# Side-chain swaps in a nanobody against a DUF952 protein

The target is a DUF952 domain-containing protein from a Caldilineaceae bacterium.

Target sequence: MSSQPTNHAPASVHIFHMLPQQEWDARSDAAIYAPTSLAAEGFIHCTGDTTRLIWVANHFYRQAVGDFVILTIDSTRLQASLQWDEADGFLFPHIYGPLNLDAVTDVQPFPRTDDGQFLPLARDIAQTDT

Starting nanobody, numbered sequentially along the chain: QVQLVETGGGLVQAGGSLRLSCAASGRSFSDLVIAWFRQAPGTEREFVALIGTRGIALYADSVKGRFVISRDNDKNMAYLQMNSLKSEDTAIYYCGAVYPYGGSNYDNPNVYAYWGQGTQVTVSS

Every structure and binding outcome here comes from computational prediction, and none has been measured.

1. The swaps G103N and S104Y, both in the nanobody's CDR3, are together predicted to be harmful. Glycine 103 hydrogen-bonds through its backbone to target H17, and asparagine adds further bonds and packs against target H17, I44 and H45. At 104, tyrosine keeps serine's backbone bonds to target S37 and extends the packing from target L19 to P20, Y61 and F68. These richer contacts do not explain the decline, though the larger side chains may strain the loop. The starting sequence remains the working design.

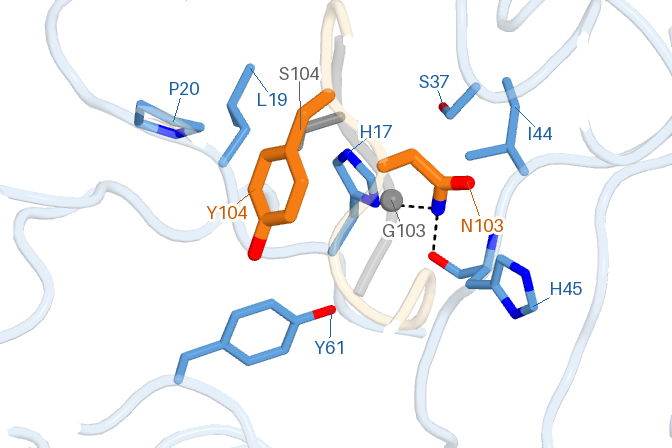
G103N and S104Y are shown with old side chains in gray, new ones in orange, and target residues including H17, S37, H45 and Y61 in blue. Each close-up shows one of several predicted models, with close polar atoms joined by dashes; a bond that most other predictions lack is treated as absent in the text.

2. With G52F in CDR2, the nanobody is expected to be a far weaker binder. The glycine only grazes target A40 and E41, and once phenylalanine replaces it, the complex can no longer be modelled reliably. There are no new contacts to interpret, but a plausible inference is that a ring has no room where glycine fits. The swap is dropped.

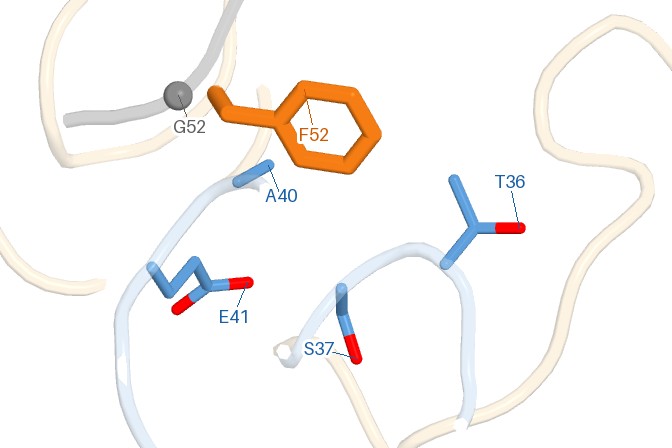
G52F is shown beside target T36, S37, A40 and E41.

3. Pairing F29L in CDR1 with Y106F in CDR3 improves the modelled interface. Position 29 has no lasting contact with the target in either form. At 106, phenylalanine keeps tyrosine's backbone hydrogen bond to target T36 and its packing against S37, so the hydroxyl appears dispensable. Elsewhere, binder I56 now rests against target A40. Neither swap can be credited alone, and both enter the working design.

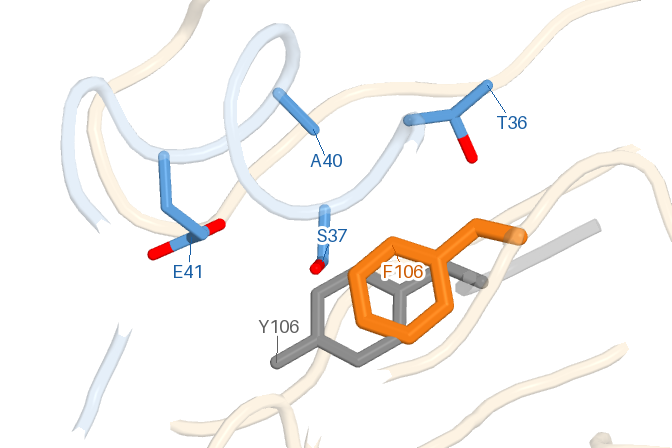
Y106F is shown with target T36, S37, A40 and E41.

4. The variant carrying G52Y in CDR2 and Y101L in CDR3 is predicted to bind much worse. Tyrosine 52 presses against target S37, A40 and E41. Leucine 101 still touches target H45 and bonds through its backbone to Y61, but trades target F60 for M18, C46, T47 and V56. The nanobody shifts, separating its L58 from target A39 and A40 and breaking the backbone bond between its G103 and target M18. This fits the idea that a ring crowds position 52, although the leucine may share the blame. Neither swap is kept.

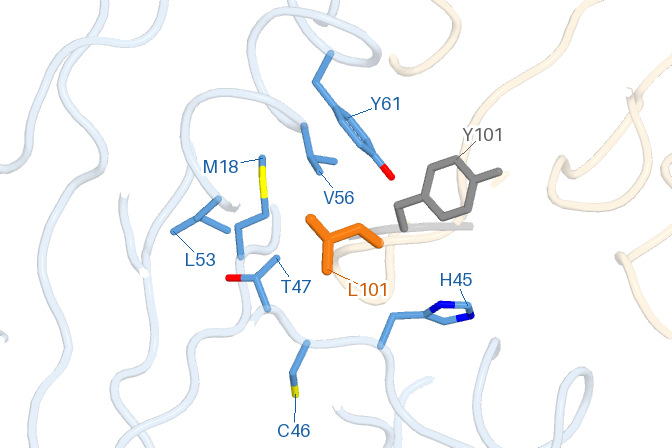
Y101L is shown among target residues including M18, H45, V56 and Y61.

5. Combining Y101F and N108D in CDR3 gives a variant that is inferior by the score. Phenylalanine preserves the packing against target H45 and F60 and the backbone bond to Y61, and also reaches V56. Asparagine 108 brushes target E23, whereas aspartate makes no consistent contact. A negative charge near that glutamate could be unfavorable, but this pair cannot separate the two effects. The working design is unchanged.

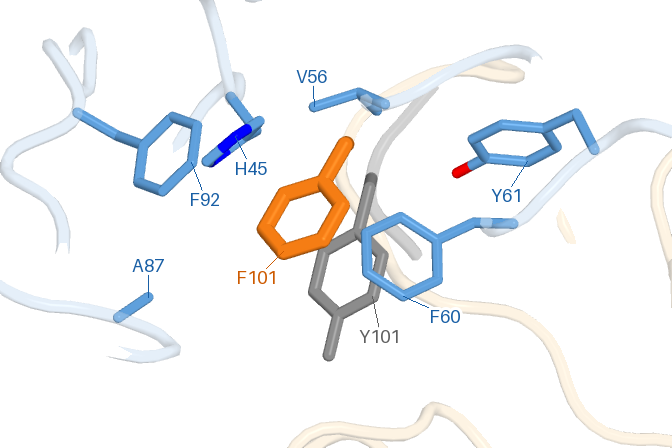
Y101F is shown with target H45, V56, F60, Y61, A87 and F92.

6. On its own, F106S in CDR3 is predicted to be harmful. The backbone bond to target T36 survives, as it needs no particular side chain, but serine loses the ring's packing against target S37. Nearby, binder N105 loses touch with target P35, while binder S104 gains contact with target P20. Position 106 seems to need more nonpolar surface than serine offers, so phenylalanine stays.

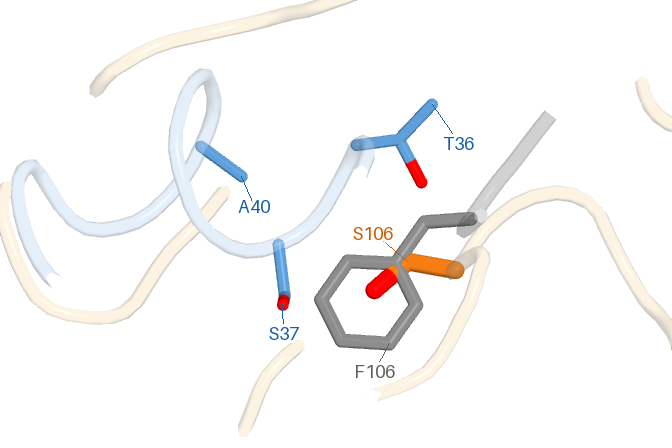
F106S is shown next to target T36, S37 and A40.

7. With L50R in CDR2 and Y114Q in CDR3, a much weaker binder is expected. Both original residues make only glancing contact, L50 with target A40 and Y114 with target Q63. The variant has no dependable placement on the target, so its contacts cannot supply a cause. One possibility is that these residues support the nanobody's own loops, a role that charged or more polar replacements could upset. Both swaps are discarded.

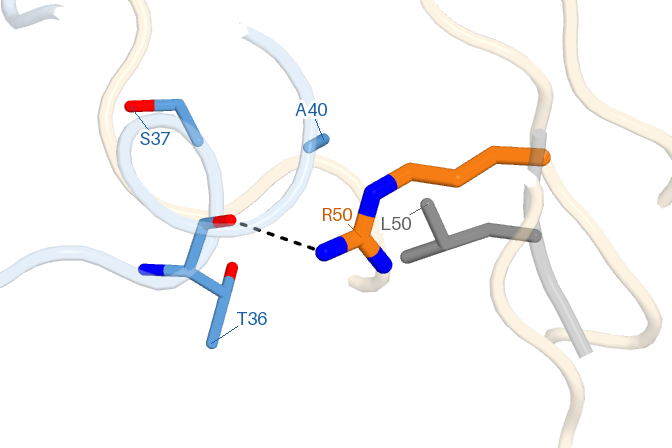
L50R is shown near target T36, S37 and A40.

8. When A57T in CDR2 accompanies F106Y in CDR3, the modelled interface deteriorates. Neither residue at 57 engages the target consistently. The restored tyrosine keeps the contacts with target T36 and S37 and adds A40, but binder R54 loses its hydrogen bond to the backbone of target E41. The result agrees with variant 3 in suggesting that 106 does better without a hydroxyl, though each comparison includes another swap. The working design stays as it is.

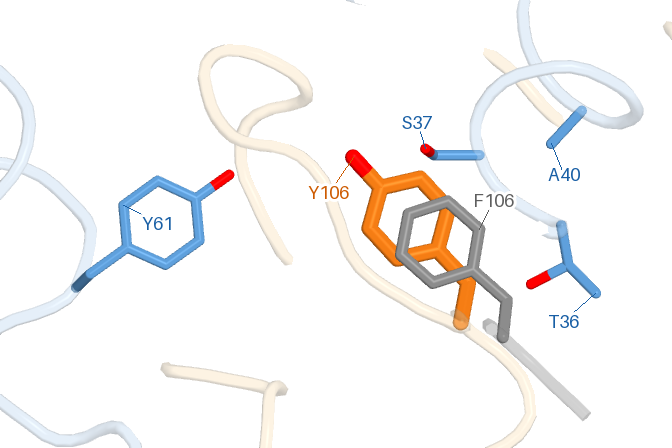
F106Y is shown with target T36, S37, A40 and Y61.

9. The variant with S30K in CDR1 and F106L in CDR3 is predicted to bind better. Position 30 forms no stable target contact before or after. Leucine 106 retains the backbone bond to target T36 and the packing against S37, and now packs against T36 too. A branched aliphatic side chain may fit these small helix residues more closely than a flat ring does, although an indirect contribution from the lysine cannot be excluded. Both swaps join the working design.

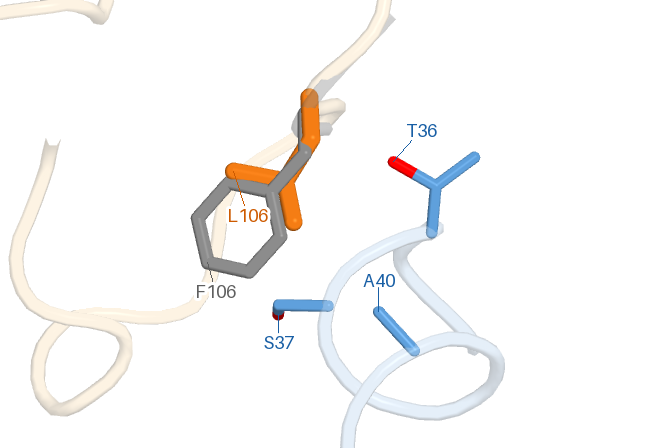
F106L is shown beside target T36, S37 and A40.

10. Introducing P100L and V111Y into CDR3 makes the design far inferior by the score. Proline 100 lies against target E41 and H45, while leucine keeps E41 and exchanges H45 for S37. Position 111 stays marginal, skimming target P20 and E23 as valine and P20 and A64 as tyrosine. Binder Y101 gains contact with target F92, which does not rescue the variant. Because proline restricts the backbone, its loss may loosen the loop, and the working design takes neither swap.

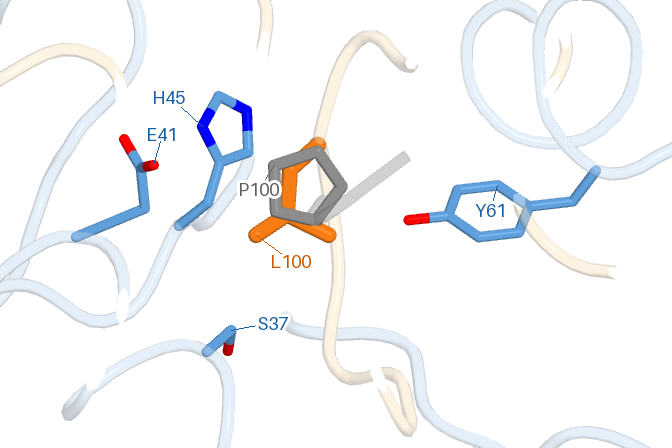
P100L is shown with target S37, E41, H45 and Y61.

11. Together, P100F and L106G in CDR3 are predicted to be very harmful. Phenylalanine 100 touches target S37 and makes a backbone bond to H45, but gives up proline's packing against E41 and H45. Glycine 106 keeps only the backbone bond to target T36. New contacts from binder N108 to target E23 and from binder V111 to target P20 fail to compensate. Removing a proline and adding a glycine both tend to make a loop more flexible, which may compound the lost packing. The pair is set aside.

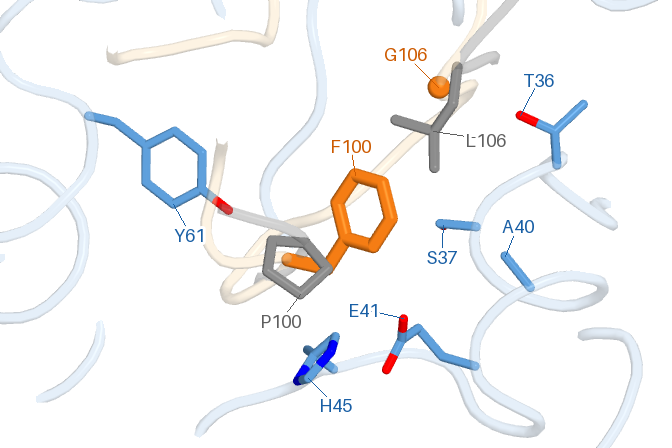
P100F and L106G are shown among target T36, S37, A40, E41, H45 and Y61.

12. The single CDR3 swap A113L is predicted to be helpful. Alanine has no persistent contact with the target, whereas the longer leucine reaches target A64. The gain comes even though binder G103 loses its backbone bonds to target H17 and M18. Since nothing else is swapped, the credit belongs to A113L, probably through added hydrophobic contact at the edge of the interface. It is carried into the working design.

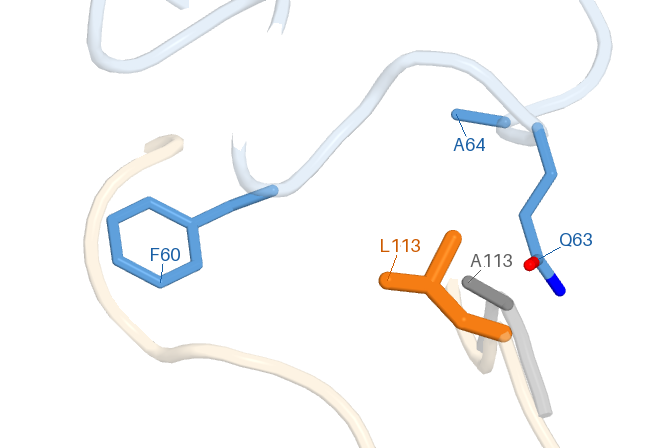
A113L is shown near target F60, Q63 and A64.

13. With R54K in CDR2 and Y101E in CDR3, the modelled interface deteriorates sharply. Lysine keeps arginine's hydrogen bond to the backbone of target E41 but loses its packing against F43. Glutamate 101 holds on to target F60 alone, giving up H45, V56 and Y61. Binder P100 also parts from target H45, while binder N105 gains a hydrogen bond to target E23. Placing a carboxylate in a largely aromatic, nonpolar pocket is a likely cost, though R54K may contribute. Neither swap is adopted.

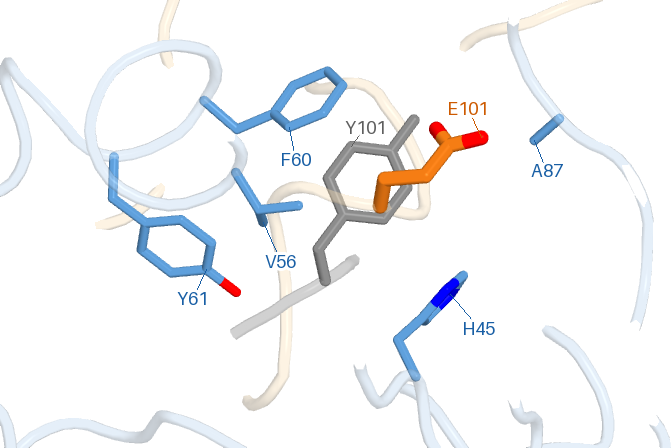
Y101E is shown with target H45, V56, F60, Y61 and A87.

14. The CDR3 swaps Y99V and S104L are predicted to be harmless, with no clear gain. Valine 99 keeps the contact with target F60 and the backbone bond to Y61, but no longer packs against Y61. Leucine 104 preserves serine's backbone bonds to target S37, adds one to T36 and touches P20. Binder G103 regains its bond to target M18, but binder L106 loses its bond to target T36, binder P100 leaves target H45, and binder D31 approaches the like-charged target D88. Gains and losses appear to cancel, and the working design is retained.

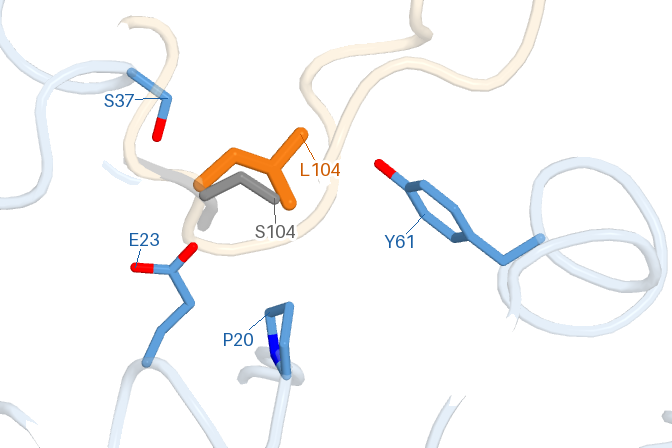
S104L is shown beside target P20, E23, S37 and Y61.

15. With Y101F alone in CDR3, the nanobody is predicted to bind about as well as the working design. Both rings pack against target H45, V56, F60 and Y61, and the backbone bond to Y61 persists, so the ring seems to matter more than the hydroxyl. This points to N108D as the likelier liability in variant 5, although the surrounding sequence has since changed. Tyrosine stays.

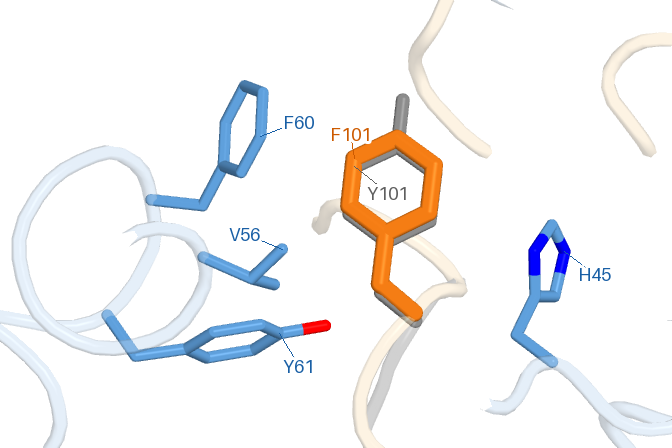
Y101F is shown among target H45, V56, F60 and Y61.

The best design overall is variant 12, which carries F29L, S30K, Y106L and A113L relative to the start. It is predicted to bind far better than the starting nanobody, and its interface is modelled with confidence.

Final sequence: QVQLVETGGGLVQAGGSLRLSCAASGRSLKDLVIAWFRQAPGTEREFVALIGTRGIALYADSVKGRFVISRDNDKNMAYLQMNSLKSEDTAIYYCGAVYPYGGSNLDNPNVYLYWGQGTQVTVSS

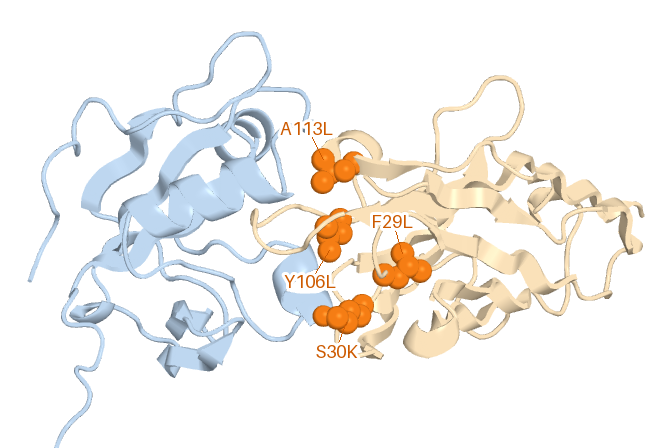
The whole final complex is shown with the target in pale blue, the binder in pale orange, and side chains that differ from the start as orange spheres.

Against this target, the predictions favor an interface carried by binder CDR3 residues 99 to 106, whose backbone hydrogen-bonds to target E23, Y33, T36, S37 and Y61. They favor an aromatic ring at 101, either tyrosine or phenylalanine, against target H45, V56, F60 and Y61. Position 106 appears to need a nonpolar side chain against target T36 and S37, with leucine in the best design, and leucine at 113 usefully reaches target A64. Proline at 100 looks worth keeping, although it is only ever replaced alongside another swap. In CDR2, binder T53 and R54 hold target E41, while binder I56 and L58 cover the target's A39 and A40 patch.

The predictions argue against a bulky ring in place of glycine 52 and a very small residue at 106. Less directly, from paired swaps, they disfavor negative charge at 101 or 108, enlarging 103 and 104 together, and combining L50R with Y114Q. Extra contacts alone do not ensure better predicted binding, and the favored designs add modest nonpolar packing while preserving the existing fit of the loops.